Designing a nanobody against TorD

Target, the cytoplasmic chaperone TorD from Enterobacterales (possibly a single domain): MGKPMTTELSALKEAIALAGSQSELARRISKLTCTNVKQQQVWNWVNRSQKTPSKHVIAIESVTGVSRSKLRPDLYPS

Starting nanobody: QVQLVESGGGSVQPGESLRLSCQASGRLDSLYAMAWYRQAPGKQRELVARIGITGGTIYGDSAWGRFTISRDNTRNTVYLQMTSLNVEDTAVYYCNGLGFLSPESPRLEDYWGRGTQVTVSS

Predicted complex (target, then binder):
């Protein structure tokens, strides 16, 4: 019995798959933004928040090509 | 659970083009991305390109604007269009799929095809 997946979570999971792993997504975000995003934070986004945090949406779009309107349609309506 | 079958490999001369295809079958609803990797003799397998279910793309350094990945969702097929091929592109090209074990799992699983040989020689 699986629960329905939100568009936001599906887009985040696509971004992780495009990067290849949670660790690699974290590394690419960190490199782009000159910050220190850790794999554990990406894990929390998937398993606890079940959406991309607003401060990382643009970076994730930039490194993966997954649209900001799919990652956070509440913040970036299309 | 996911089967990947590559085609389109072969022998070409430098400067020519080649299009690889990878058809996916099985549990396709779990796939979030598909990719092309390559492995030349004596080298480690490397990412060439990856494409997500909504069309986002990532290219490896070896693609360098010469290769284009694309997806036909109606045929569950991913393509690699290769242009301006040179001898350094000689490799076995592997189709890869990335999926999650379940909707709640954070772990990605890799699925691999058998590979298709691309040989560029003058």
């Amino acid at each position: 019995m699986g629960k329905p997946m939100t568009t936001e979570l599906s887009a985040l999971k696509e971004a992780i798959a495009l990067a290849g792993s949670q660790s690699e997504l974290a590394r690419r975000i960190s490199k782009l933004t000159c910050t220190n995003v850790k794999q554990q934070q990406v894990w929390n986004w998937v398993n606890r928040s079940q959406k991309t945090p607003s401060k990382h949406v643009i970076a994730i779009e930039s490194v993966t090509g997954v649209s900001r309107s799919k990652l956070r349609p509440d913040l970036y309506p299309s | 659970q996911v089967q990947l079958v590559e085609s389109g490999g072969g022998s070409v001369q430098p400067g020519e083009s080649l299009r690889l295809s990878c058809q996916a079958s099985g549990r396709l609803d779990s796939l979030y991305a598909m990719a092309w990797y390559r492995q030349a003799p004596g080298k480690q397998r490397e990412l060439v390109a990856r494409i997500g279910i909504t069309g986002g793309t990532i290219y490896g350094d070896s693609a360098w604007g010469r290769f284009t990945i694309s997806r036909d969702n109606t045929r569950n097929t991913v393509y690699l269009q290769m242009t301006s091929l040179n001898v350094e592109d000689t490799a076995v090209y592997y189709c890869n799929g990335l999926g999650f074990l379940s909707p709640e799992s954070p772990r990605l699983e890799d699925y691999w095809g058998r590979g298709t040989q691309v040989t560029v020689s003058s």

The site is mostly helical. It takes in the target's S10 to Q22, along with M5, R28, V46, N47 and V63 to V66. Both chains are numbered sequentially, without antibody numbering. All structures and binding effects are computed, not measured, and may be mistaken. Each design adds nanobody substitutions to the parent sequence, the best so far, and is compared with it.

What does G52H+F100Y do to the starting nanobody?

Result: It ranks far worse, with no reliable pose. In the parent, CDR2's G52 lies close to the target's E14 and L18, and CDR3's F100 rests against the target's K13 and I16. Histidine may not fit where glycine does, though tyrosine's added hydroxyl could also be responsible.

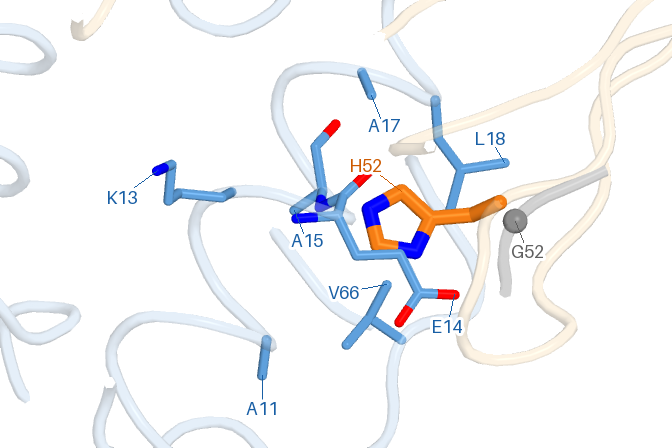
G52H laid onto the parent's pose near the target's E14 and L18, with the old side chain gray, the new one orange and target residues blue. The close-ups each come from a single predicted structure, whose polar contacts are dashed; a bond that most other predictions lack is treated as absent in the text.

How does E104S+P106V, in CDR3, fare?

Result: Predicted binding is stronger, and this becomes the parent sequence. P106 lay against the target's W43, whereas valine meets its V46 and N47 and forms a backbone hydrogen bond to its Q22. Position 104 stays peripheral, but the nanobody's S105 gains a backbone hydrogen bond to the target's K13. Replacing proline frees a backbone NH and may let the loop settle differently.

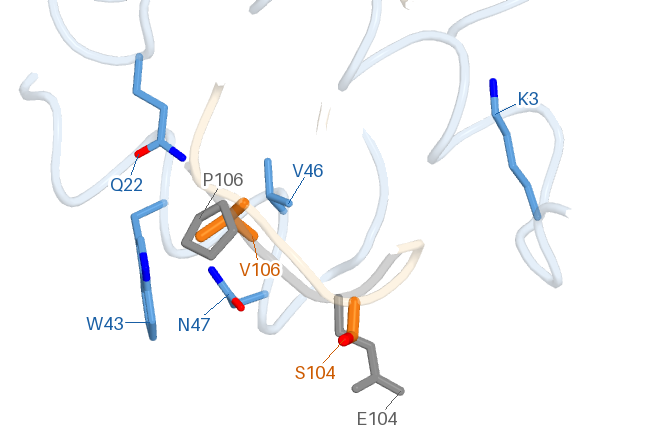
P106V and E104S near the target's Q22, W43, V46 and N47.

What follows from Y32W+G56A?

Result: The design ranks better and takes over as the parent sequence. In CDR1, tryptophan keeps tyrosine's contacts with the target's S10, K13 and E14 and also reaches M5. In CDR2, alanine turns a glancing approach to the target's G65 into packing. Some contacts elsewhere are lost, but the added nonpolar surface may outweigh them.

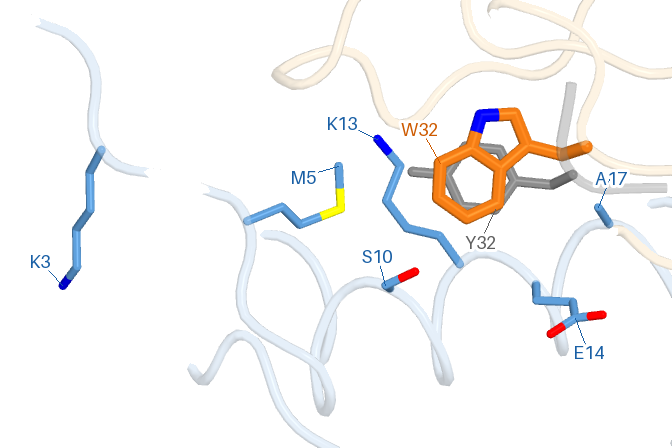
Y32W beside the target's M5, S10, K13 and E14.

What about G52V+V106T?

Result: A far weaker binder is expected, and no pose is dependable. Valine adds bulk close to the target's E14 and L18, while threonine puts a hydroxyl where V106 met the target's V46 and N47. Crowding at 52 would fit the earlier histidine design too.

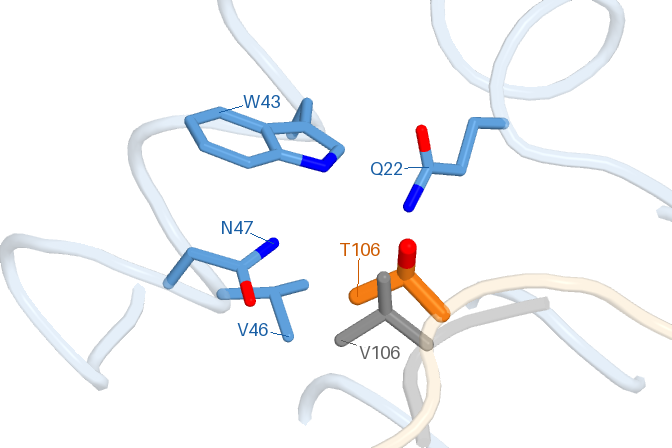
V106T near the target's Q22, W43, V46 and N47.

How does I58A+P103E compare?

Result: Predicted binding is much weaker. Alanine only grazes the target's L18 and T64, which CDR2's I58 covered, and glutamate loses P103's backbone hydrogen bond to the target's K13. Either loss could matter.

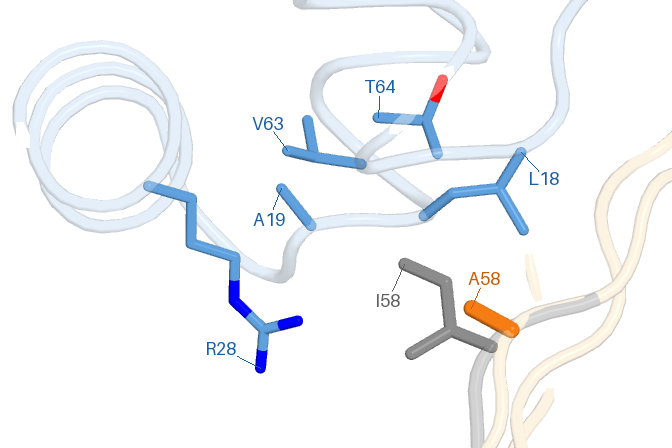
I58A facing the target's L18 and T64.

What is the effect of I53L+T54S+L101P?

Result: The ranking is about unchanged, so the parent stays. Both CDR2 positions give up packing against the target's E14 but keep their hydrogen bonds to it, which suggests those bonds matter more. Position 101 has no lasting target contact either way.

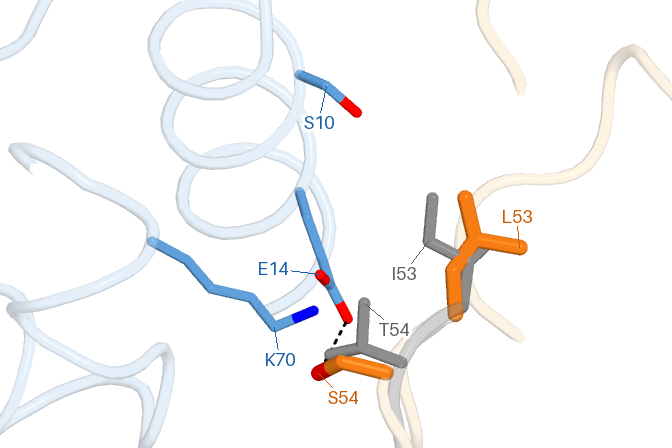
T54S and I53L beside the target's E14.

And W32Y+T54S?

Result: Predicted binding is much the same, and neither substitution is kept. Tyrosine no longer reaches the target's M5, while serine preserves the hydrogen bonds to its E14 and touches its K70. The M5 contact appears dispensable in this combination.

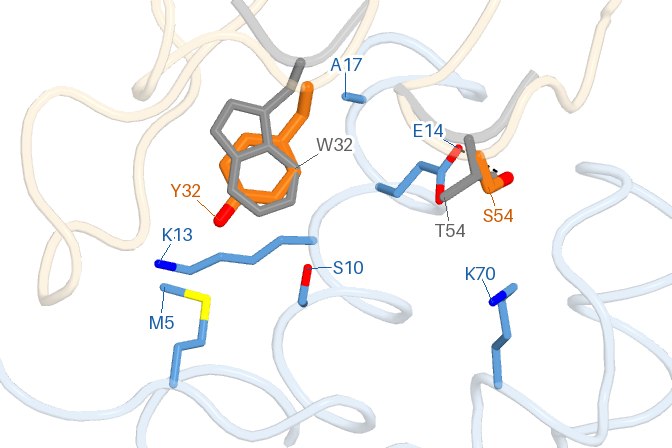
W32Y and T54S near the target's M5, E14 and K70.

Where does R50F+I58T+P103G lead?

Result: It ranks far worse and has no trustworthy pose. Phenylalanine cannot supply the hydrogen bond from CDR2's R50 to the target's L18 backbone. Threonine makes the contact with that same leucine more polar, and glycine may loosen CDR3 by the target's K13. Their shares cannot be separated.

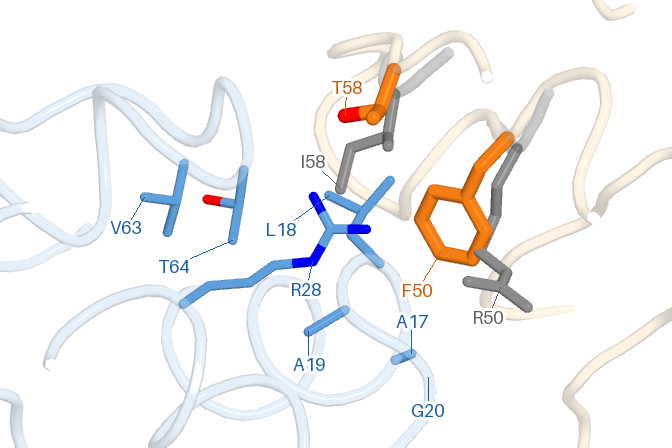
R50F and I58T laid onto the parent's pose near the target's L18 and T64.

What happens with A33G+L98Q?

Result: Predicted binding is far weaker, with no convincing placement. The nanobody's A33 and L98 rested against the target's A17 and G20. Such small residues offer a close nonpolar fit, which removing a methyl and adding an amide may both spoil.

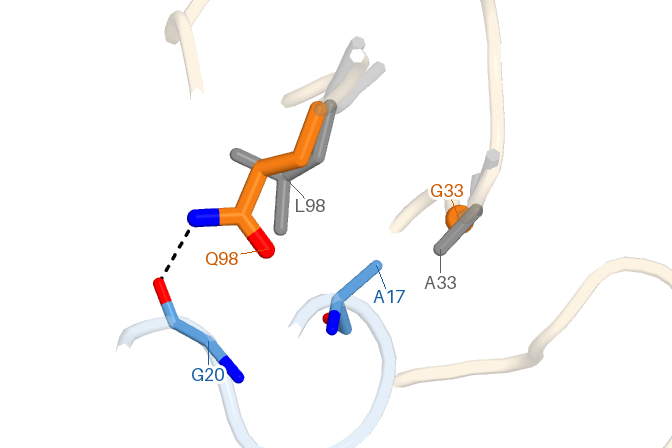
L98Q and A33G by the target's A17 and G20.

How does I58V+F100T+S105L rank?

Result: Far below the parent. V58 still covers the target's L18 and T64, but T100 loses phenylalanine's contact with the target's K13, and the backbone hydrogen bonds to that lysine from positions 103 and 105 vanish. This points toward the CDR3 substitutions.

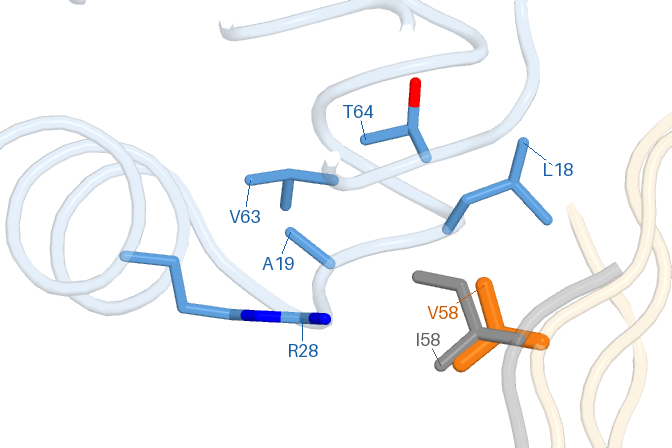
I58V against the target's L18 and T64.

What does A33G+I51N bring?

Result: The design is expected to be a much weaker binder. Glycine loses the contact with the target's A17. Position 51 still only brushes the target's L18, but the nanobody's I53 lets go of the target's E14. Asparagine may unsettle CDR2 from within, as residue 51 usually faces the nanobody's core.

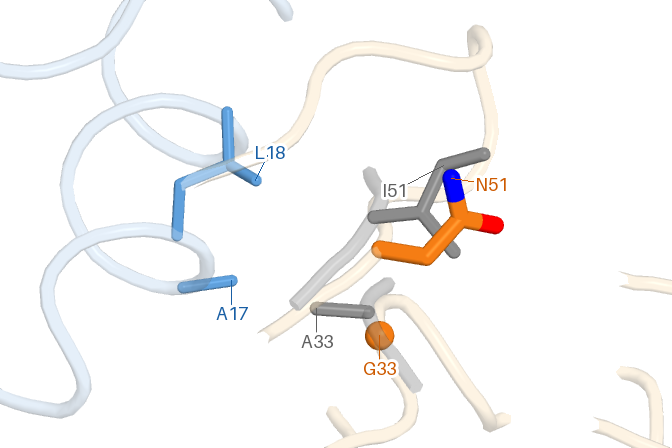
A33G and I51N near the target's A17 and L18.

How about W32Y+A56K?

Result: It ranks worse. Tyrosine again misses the target's M5. Lysine adds the target's L18 to alanine's contact with G65, while the nanobody's I58 loses the target's T64. Since W32Y was tolerated alongside T54S, the long, charged lysine is the likelier cause.

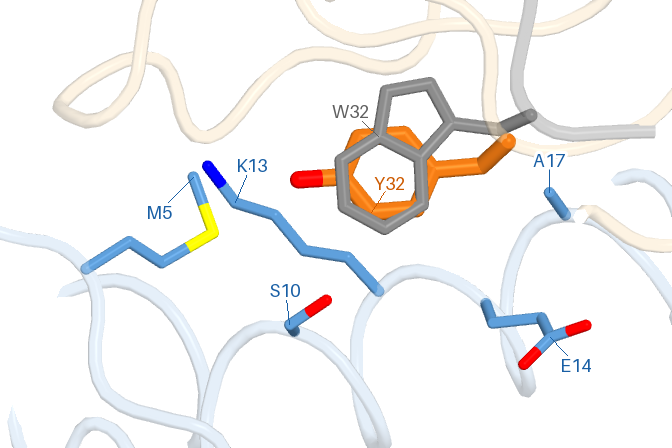
W32Y near the target's M5, S10, K13 and E14.

What comes of R50E+L98F?

Result: Predicted binding falls sharply, and the pose is uncertain. Glutamate cannot donate arginine's hydrogen bond to the target's L18 backbone, and phenylalanine may be too bulky where leucine met the target's G20.

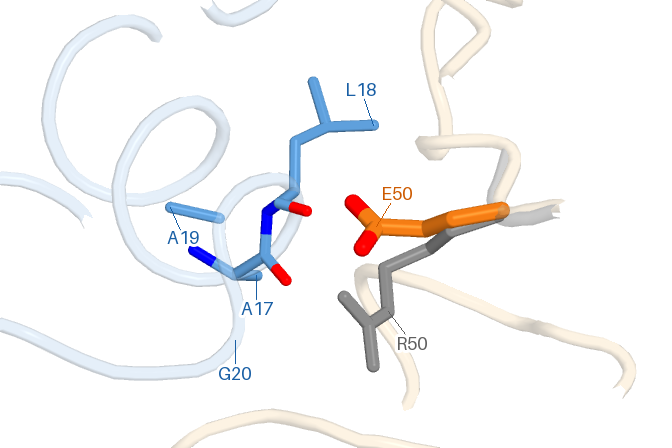
R50E laid onto the parent's pose by the target's A17, L18, A19 and G20.

What does A56T+S102R change?

Result: A weaker binder is expected. Threonine, like lysine, touches the target's L18 as well as G65, and position 102 still only skims the target's K13. The contacts give no clear cause, though crowding at 56 or repulsion between arginine and that lysine is possible.

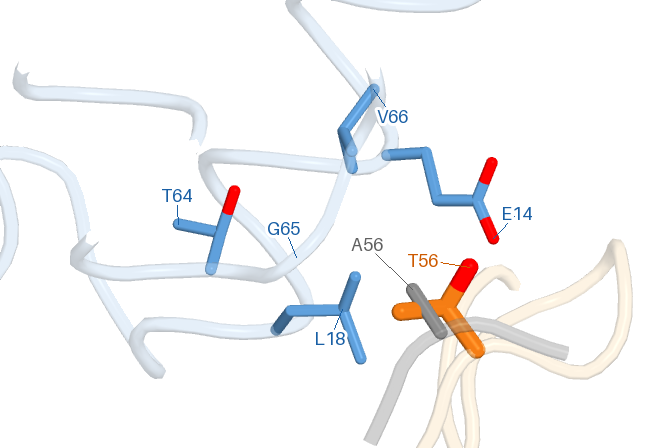
A56T near the target's L18, T64 and G65.

How does G52S+L98P perform?

Result: It ranks much worse. Serine presses against the target's E14 and L18 and hydrogen-bonds to E14, but the nanobody's I53 and T54 lose their backbone bonds to that glutamate. Proline gives up leucine's contact with the target's G20. Even a small side chain at 52 may displace CDR2.

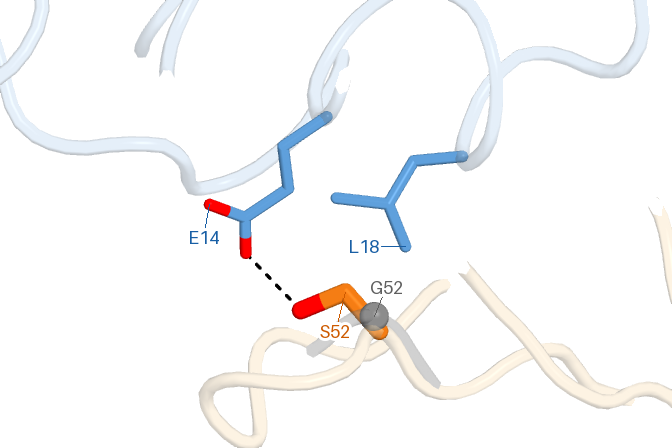
G52S beside the target's E14 and L18.

What is the outcome of T54S+I58V+D110E?

Result: Predicted binding is stronger, making this the parent sequence. Serine retains threonine's hydrogen bonds to the target's E14, valine retains isoleucine's contacts with its L18 and T64, and CDR3's position 110 stays off the interface. The contacts do not explain the gain.

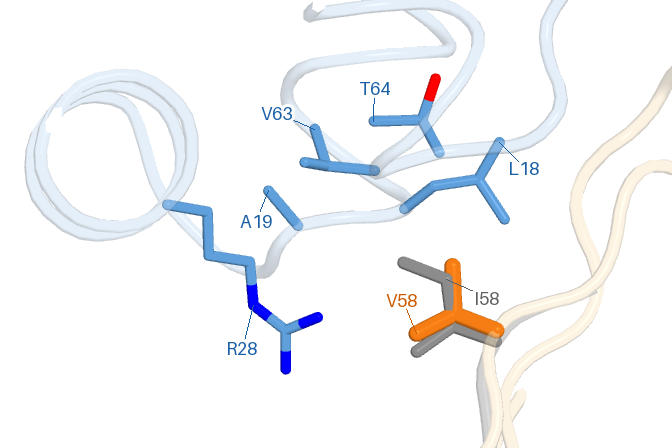
I58V next to the target's L18 and T64.

What about S105Y+L108Q, in CDR3?

Result: The design ranks far worse. Positions 103 and 105 both lose their backbone hydrogen bonds to the target's K13. L108 fitted against the target's I16 and A17, a nonpolar patch that probably suits glutamine poorly, and Q108 makes only fleeting contact.

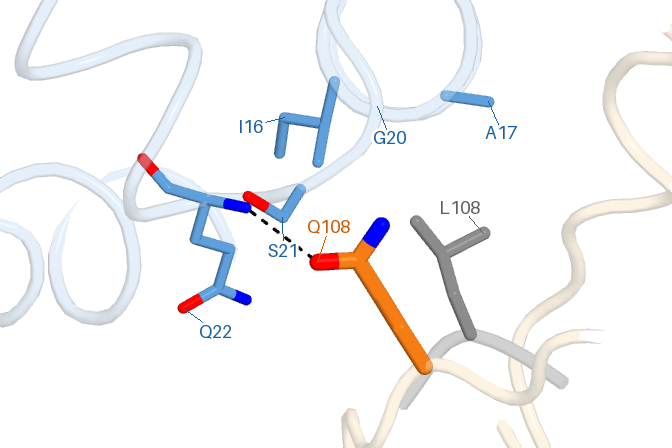
L108Q near the target's I16, A17, G20 and Q22.

How does P103E+S104D+R107D fare?

Result: It ranks level with the parent, which is retained. E103 keeps the backbone hydrogen bond to the target's K13 and touches its M5, while both aspartates stay clear of the target. Glutamate is tolerated here, casting suspicion on I58A in the earlier I58A+P103E design.

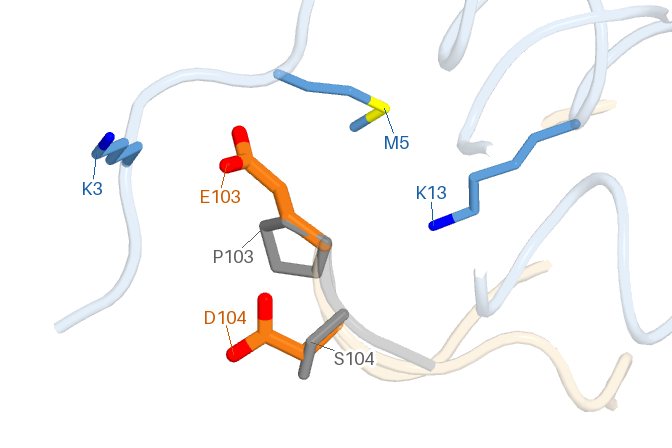
P103E and S104D near the target's K3, M5 and K13.

What does A33I+I53V do?

Result: Predicted binding is much weaker, and the pose moves. I33 reaches past the target's A17 to L18, while the nanobody's positions 53 and 54 lose their backbone bonds to the target's E14. The bulkier residue at 33 may push the helix away, though valine could contribute.

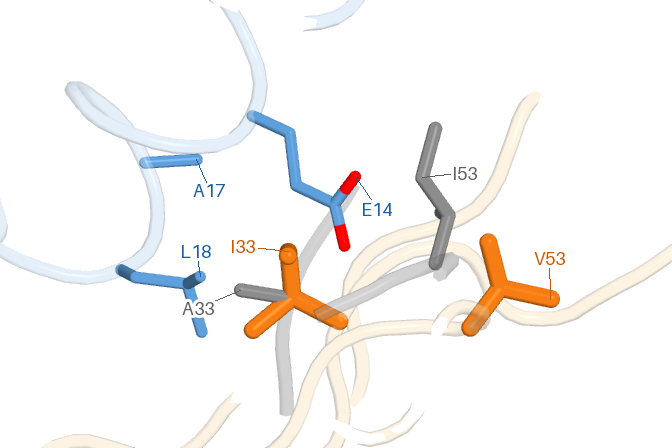
A33I and I53V by the target's E14, A17 and L18.

The best design overall carries Y32W+T54S+G56A+I58V+E104S+P106V+D110E. It ranks far better than the start, and its interface is predicted with confidence.

Final nanobody: QVQLVESGGGSVQPGESLRLSCQASGRLDSLWAMAWYRQAPGKQRELVARIGISGATVYGDSAWGRFTISRDNTRNTVYLQMTSLNVEDTAVYYCNGLGFLSPSSVRLEEYWGRGTQVTVSS

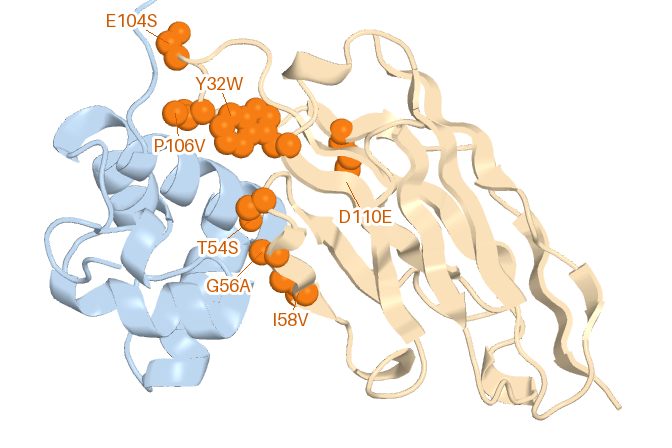
The final complex, with the target pale blue, the nanobody pale orange and side chains that differ from the start as orange spheres.

The predictions favor a close fit around the target's helix from K13 to L18. Its E14 takes hydrogen bonds from the backbone at nanobody positions 53 and 54 and from serine or threonine at 54. Its K13 takes backbone bonds from 103 and 105, with aromatic residues at 32 and 100 alongside. The target's L18 is served by arginine at 50 and valine or isoleucine at 58. Leucines at 98 and 108 cover the target's I16, A17 and G20, and valine at 106 meets its V46.

Small residues are favored where the fit is close: glycine at 52 and alanine at 33 and 56. Although substitutions were never tested singly, the predictions argue against adding bulk there, replacing R50, making the nonpolar contacts polar, or gaining a contact at the cost of the backbone bonds to the target's K13 and E14.